# Mutating a nanobody against an Xcc1710-like protein

Target, an Xcc1710-like domain-containing protein from an unclassified Ferrovum (possibly just one domain): MKLINHLPDANFNITGHGKDFVMVNKERLEKSLVISPTRLERAWVNTLNELNEEHIAQLVAWQPAVLLLGTGHTLTFPKTAILRPLIEAQIGFEVMDTQAACRTYNVLVSEDRFVVAALIV

Starting nanobody: QVQLQESGGGSVQAGGSLKLSCAASGRTISDYPVGWFRQAPGQDREFVATIGRFGTTLYADSVKGRFTISRDNAKNTGYLQMNSLKPEDTAVYYCAASKYFHVKYVDDADYWGQGTQVTVSS

Predicted structure:
């Protein structure tokens, strides 16, 4: 029987955000990204117009308890068809502009939810 | 433009229950996250609960386990079920709607109802 070992404590926190950037821990990111408490992908869809069903299906593999889609500077709803992988996987999601998504990510993480935020920057 | 009207307030003894309703008109409530706030005399308006467009919920620590927020988009109405009420819950309760899910702060709300009084006596 093994003793309790080091618990993973690596977290990705949103520590700041603005019109055209997101701060993750000590890093300023000026391009679109996907973030969860345990994972950061710095290469994501550049613009909302490029977002398609395959990009959304990739997010299902992150196993979010809730997904936040940050649509950039302003709130823009994507076509419902591209969200189908989330609906079929019964993954809860919300859509908002990216700065609202950053604030919401922090709130939901503080509630111990496994949040995945896909943020267009 | 959405117009919001709360109902269901009243007086109740501690330990009792009330269900508040927030009826929307002008536009469908399904377009908006819905929140509930409350204001006791002499206090700032404080967050109680919010529900997103797709059902994600958040609660203030002081009401978790006792209050349940819900929405019925077909009836264009949001609800706040309040159980195990305490005198500290005495306040005017306001329904709010926002274009953004993050209806946790007063400044995030775009539309407000007129308020309904809840009084909990010991």

The site spans a target strand carrying F93, E94, V95 and M96, a helix running from Q99 to E111, and nearby residues including V66, F77, D97 and R113. The nanobody's CDR2 lies along the strand, while CDR3 mainly faces the helix. Numbering is sequential along each chain, not by an antibody scheme.

All structures and changes in binding here are computed, not measured. Every mutation is in the nanobody, and each design is built on and compared with the best so far, the incumbent.

## Design 1: F54M and Y100R

Q: What is the expected effect of F54M and Y100R on binding?

A: They are expected to diminish it greatly. In the incumbent, CDR2's F54 rests against target F93 and E94, and CDR3's Y100 hydrogen-bonds to target D97. The mutant cannot be placed reliably, so contacts do not explain the loss.

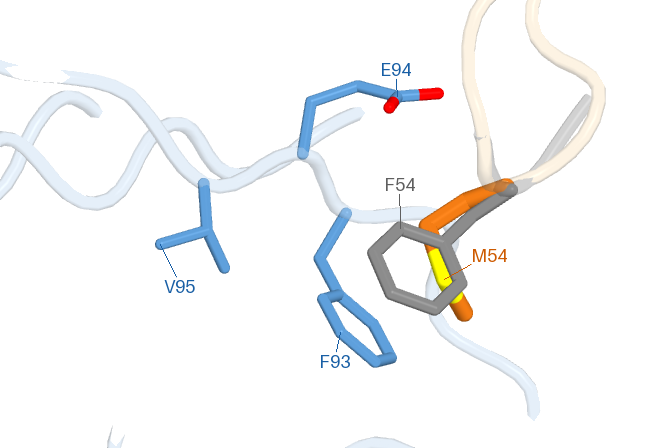
F54M overlaid on the incumbent's pose near target F93, E94 and V95, with the old side chain gray, the new one orange and target residues blue. Only one of the repeated predictions is pictured each time, with dashes for its possible hydrogen bonds; the description keeps to bonds found in a majority of the models.

## Design 2: G55D and L58I

Q: Would G55D with L58I be a step backward?

A: Yes, predicted binding worsens sharply, and no dependable pose emerges. Aspartate at 55 would bring negative charge near target E94, while isoleucine reshapes a side chain that fits against target V107, L108 and E111. Either could be responsible.

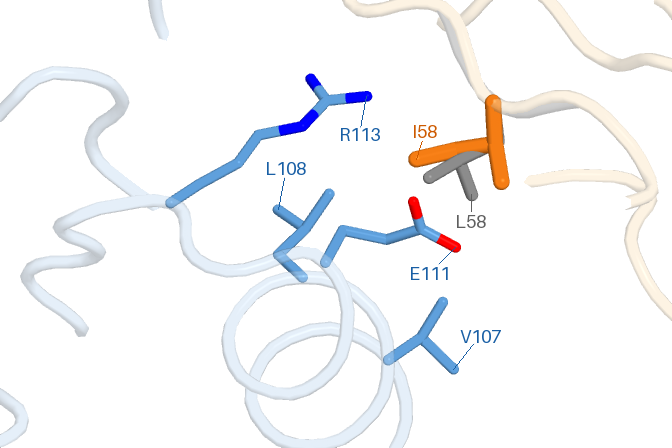
L58I overlaid on the incumbent's pose near target V107, L108, E111 and R113.

## Design 3: F54M, T56V and H102L

Q: Do F54M, T56V and H102L make the binder stick better?

A: Yes, modelled binding improves. M54 keeps phenylalanine's contacts. V56 gives up threonine's side-chain hydrogen bond to target E94 but keeps the backbone one, and adds target G92 and F93 to its packing. In CDR3, L102 settles against target T104, which histidine only grazed.

Elsewhere, binder G55 gains a backbone hydrogen bond to target E94 and binder D108 a salt bridge to target R103, while binder R53 leaves target F77. Better nonpolar fit may help, though no mutation can be credited alone. This becomes the incumbent.

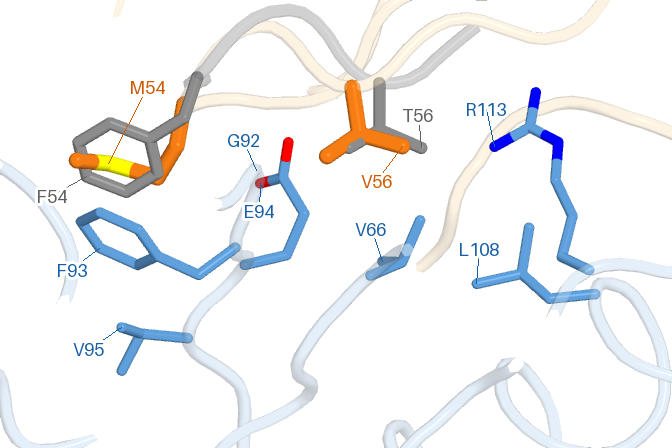
T56V and F54M among target V66, G92, F93, E94, V95, L108 and R113.

## Design 4: M54W and K104Y

Q: How are M54W and K104Y expected to affect binding?

A: They should enhance it, by prediction. The larger W54 extends its reach to target F77 and V95. CDR3's Y104 stays against target V107 and trades lysine's salt bridge with target E111 for a hydrogen bond and packing. The broader aromatic surfaces plausibly outweigh the lost charge pair. Both mutations are carried forward.

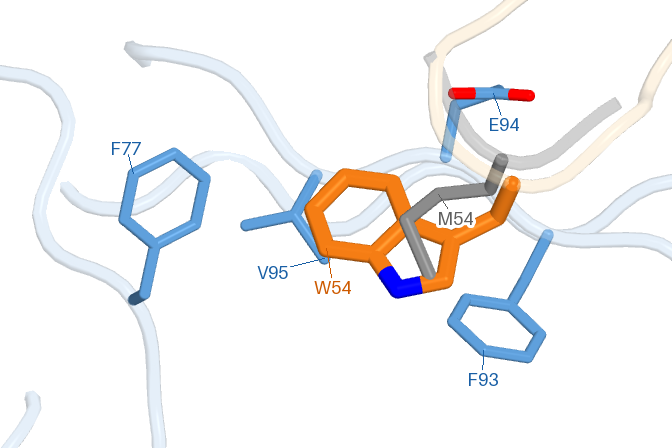
M54W beside target F77, F93, E94 and V95.

## Design 5: L58F and Y100N

Q: Would L58F and Y100N set the binder back?

A: Yes, computed binding worsens. F58 touches target V107 and E111 but loses leucine's contacts with target L108 and R113. N100, like the incumbent's tyrosine, only skims the target. Binder Y104 also lets go of target E111, and binder L102 of target T104, suggesting that the pair disturbs the fit along the helix.

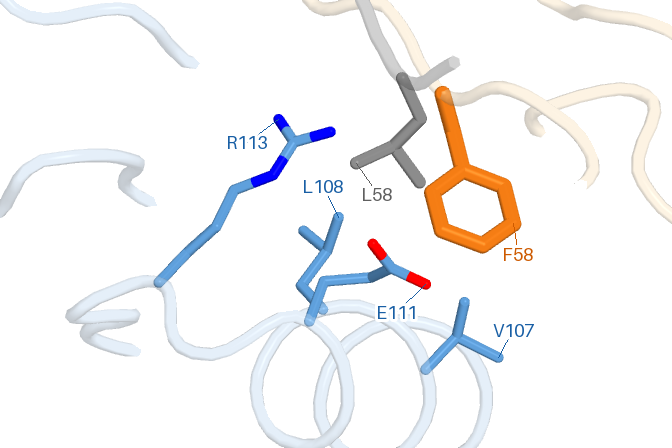
L58F beside target V107, L108, E111 and R113.

## Design 6: W54F and Y104A

Q: Do W54F and Y104A tighten the binder's hold?

A: No, predicted binding gets worse. F54 no longer reaches target F77 or V95. Alanine, too short to replace tyrosine against target V107 and E111, makes no lasting contact. Binder Y105 also shifts from target V107 to R103. Both mutations remove packing, so either may contribute.

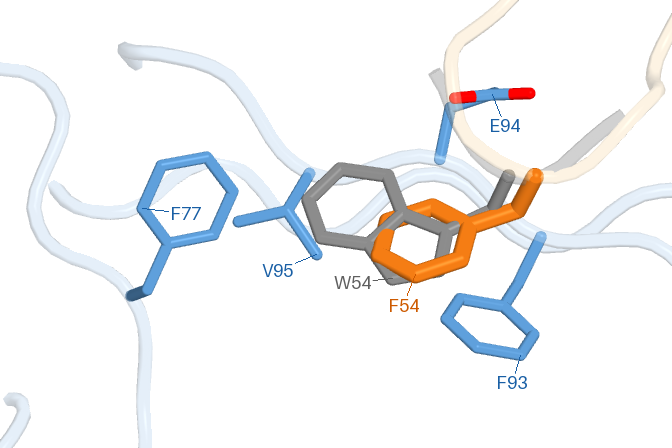
W54F beside target F77, F93, E94 and V95.

## Design 7: W54M and Y100R

Q: What should we expect from W54M and Y100R?

A: Binding is expected to be greatly enhanced. R100 forms a salt bridge with target D97, which tyrosine was only brushing. M54 gives up target F77 and V95 but retains F93 and E94. The new charge pair is the likeliest explanation, though it is not tested alone. This is the new incumbent.

Design 1 also has M54 and R100, yet fares badly. The difference is that V56, L102 and Y104 are now present, so the pair's predicted value depends on its surroundings.

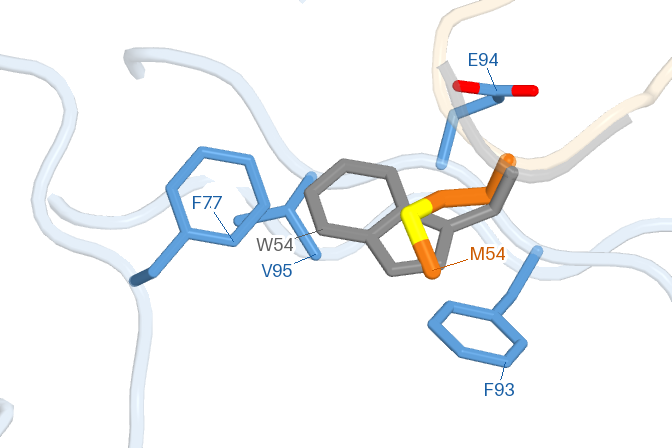
W54M beside target F77, F93, E94 and V95.

## Design 8: L102M and D108E

Q: Would L102M with D108E be a step backward?

A: No, in the model it is more like standing still. M102 has a looser hold on target T104 than leucine does. In CDR3, E108 preserves the salt bridge to target R103 and adds packing, while binder D107 also pairs with that arginine. Small gains and losses may cancel, and the incumbent stays.

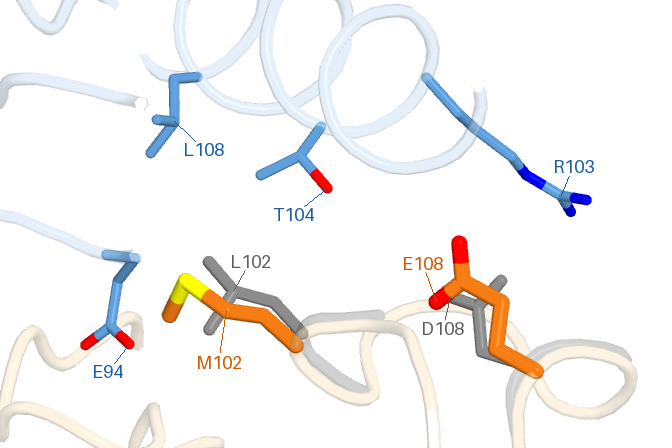
D108E and L102M near target E94, R103, T104 and L108.

## Design 9: V56T and Y105E

Q: Do V56T and Y105E make the binder stick better?

A: No, they make predicted binding much worse. T56 regains its side-chain hydrogen bond to target E94 but loses packing with target V66, G92 and F93. CDR3's E105 pairs with target R103, abandoning tyrosine's contact with target V107. Binder Y104 loses target E111 too. The new polar contacts apparently cannot repay these losses.

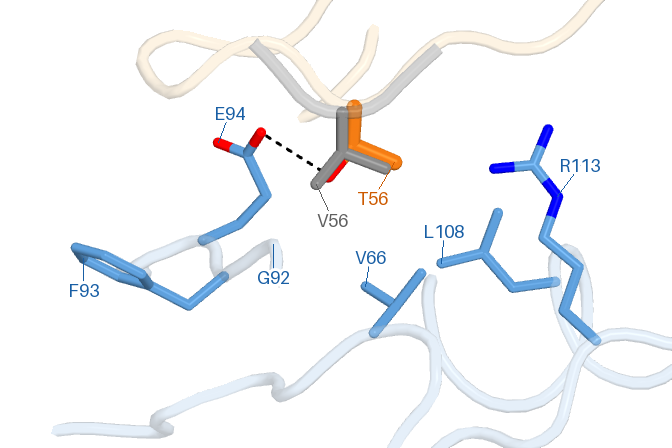
V56T among target V66, G92, F93, E94, L108 and R113.

## Design 10: G52R and R100W

Q: What is the expected effect of G52R and R100W?

A: Binding is expected to fall steeply, and the mutant has no trustworthy pose. Tryptophan cannot replace arginine's salt bridge to target D97. Arginine at 52 may also crowd CDR2 where glycine just brushes target E94. Both explanations are inferences from the incumbent.

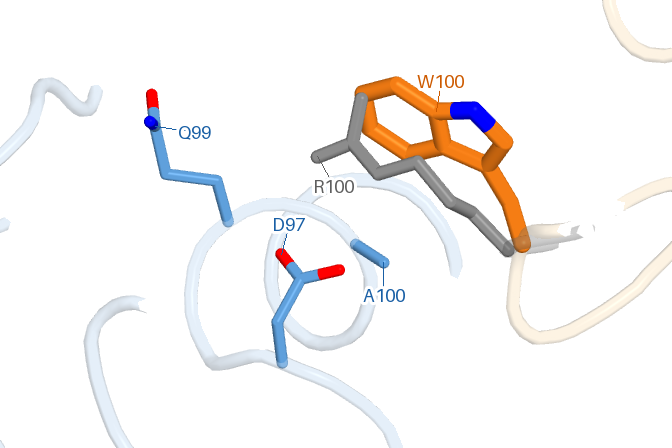
R100W overlaid on the incumbent's pose near target D97, Q99 and A100.

## Design 11: Y105W and D108N

Q: Would Y105W and D108N be a setback?

A: Yes, a large one in the prediction. Asparagine removes the charge that pairs binder D108 with target R103, and tryptophan adds bulk where binder Y105 meets target V107. With the mutant's placement uncertain, contacts cannot show which matters.

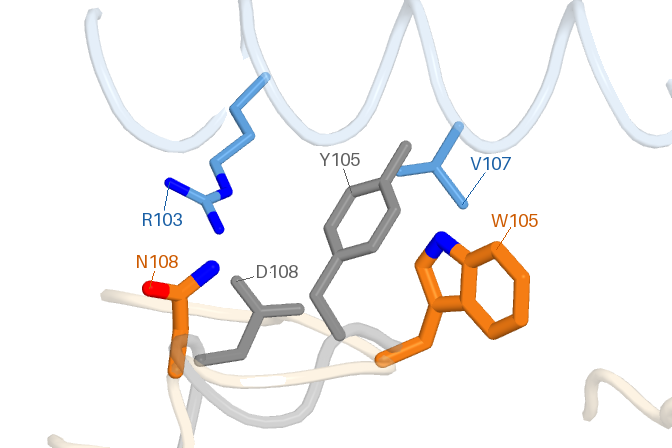
Y105W and D108N overlaid on the incumbent's pose near target R103 and V107.

## Design 12: M54F, V56T and Y105E

Q: Do M54F, V56T and Y105E strengthen the binder's grip?

A: No, computed binding is far worse. F54 adds contact with target F77, but T56 again sheds valine's wider packing, and E105 leaves target V107 while scarcely reaching R103. Binder R100 also loses its salt bridge to target D97. Adding phenylalanine does not rescue the mutations of design 9.

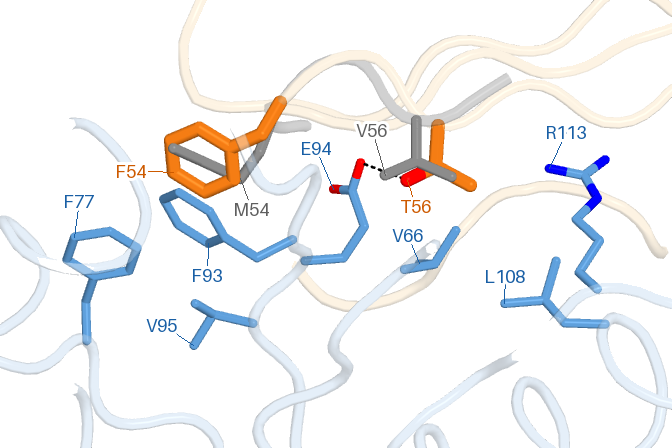
V56T and M54F among target V66, F77, F93, E94, V95, L108 and R113.

## Design 13: G52N and Y105H

Q: How are G52N and Y105H expected to change binding?

A: They are expected to diminish it severely, leaving no credible pose to inspect. Asparagine adds a side chain near target E94, and histidine offers target V107 a smaller, more polar ring. As in design 10, position 52 may lack room, but neither design isolates that change.

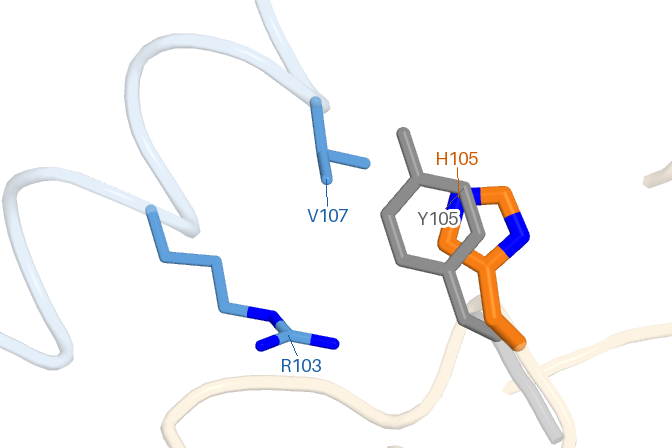
Y105H overlaid on the incumbent's pose near target R103 and V107.

## Design 14: R53S and Y104L

Q: Would R53S with Y104L be a step backward?

A: Yes, modelled binding worsens greatly. CDR2's S53 keeps its backbone bond to target E94 but loses arginine's hydrogen bond to the backbone of target V95. L104 still touches target V107, yet has no hydroxyl for target E111. Binder L58 also slips off target L108 and R113. The pair probably loosens anchors on both strand and helix.

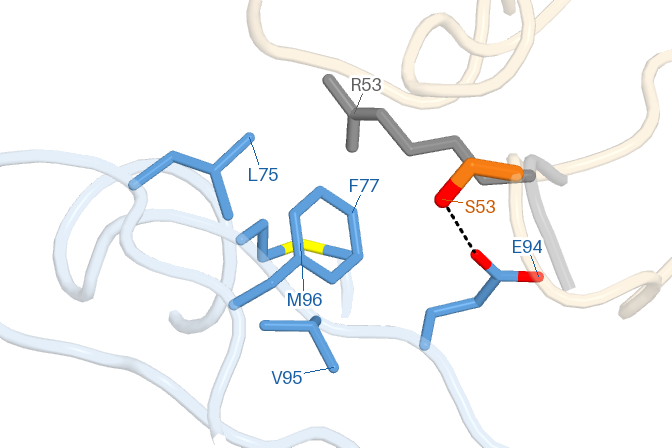
R53S near target L75, F77, E94, V95 and M96.

## Design 15: R53Y and M54F

Q: Do R53Y and M54F make the binder stick better?

A: No, predicted binding is worse. Both rings contact target F77, and F54 also reaches target V95, but Y53 lacks arginine's hydrogen bond to the V95 backbone. The extra aromatic packing does not appear to compensate.

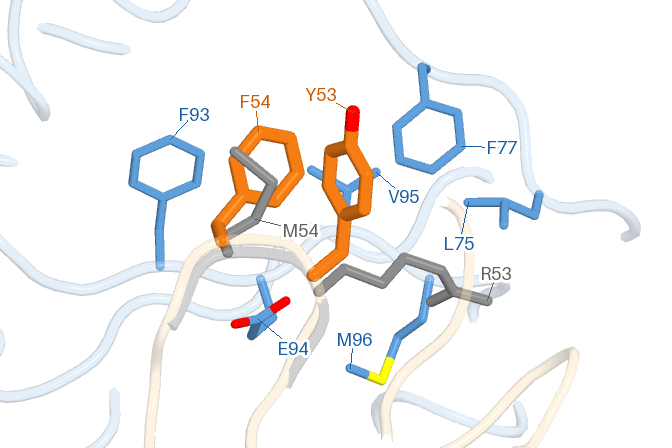
M54F and R53Y near target L75, F77, F93, E94, V95 and M96.

## What this target wants from a binder

The overall best is design 7, carrying F54M, T56V, Y100R, H102L and K104Y. It has a confidently modelled interface and is predicted to bind far better than the start.

Final nanobody: QVQLQESGGGSVQAGGSLKLSCAASGRTISDYPVGWFRQAPGQDREFVATIGRMGVTLYADSVKGRFTISRDNAKNTGYLQMNSLKPEDTAVYYCAASKRFLVYYVDDADYWGQGTQVTVSS

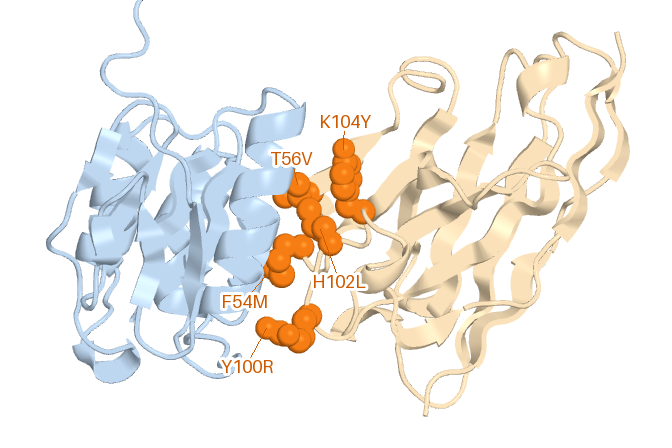
The whole final complex, with the target pale blue, the binder pale orange and side chains that differ from the start as orange spheres.

Along the strand, the predictions favor backbone hydrogen bonds from binder positions 53 to 56 to target E94. They favor arginine at 53 to reach the target V95 backbone, methionine at 54 against target F93, and nonpolar valine at 56 against target V66 and F93.

Along the helix, they favor binder L58 against target L108, L102 against target T104, and tyrosines at 104 and 105 against target V107, with Y104 also hydrogen-bonding to target E111. Complementary charges complete the interface: binder R100 for target D97, given the supporting mutations, and an acidic residue at binder 108 for target R103.

The predictions discourage replacing the binder's glycines at 52 and 55, reshaping L58, giving up R53 or either tyrosine, and trading nonpolar packing for polar contacts. Extra contact with target F77 is no guarantee of improvement. Because every design combines mutations, these preferences for individual positions remain inferences.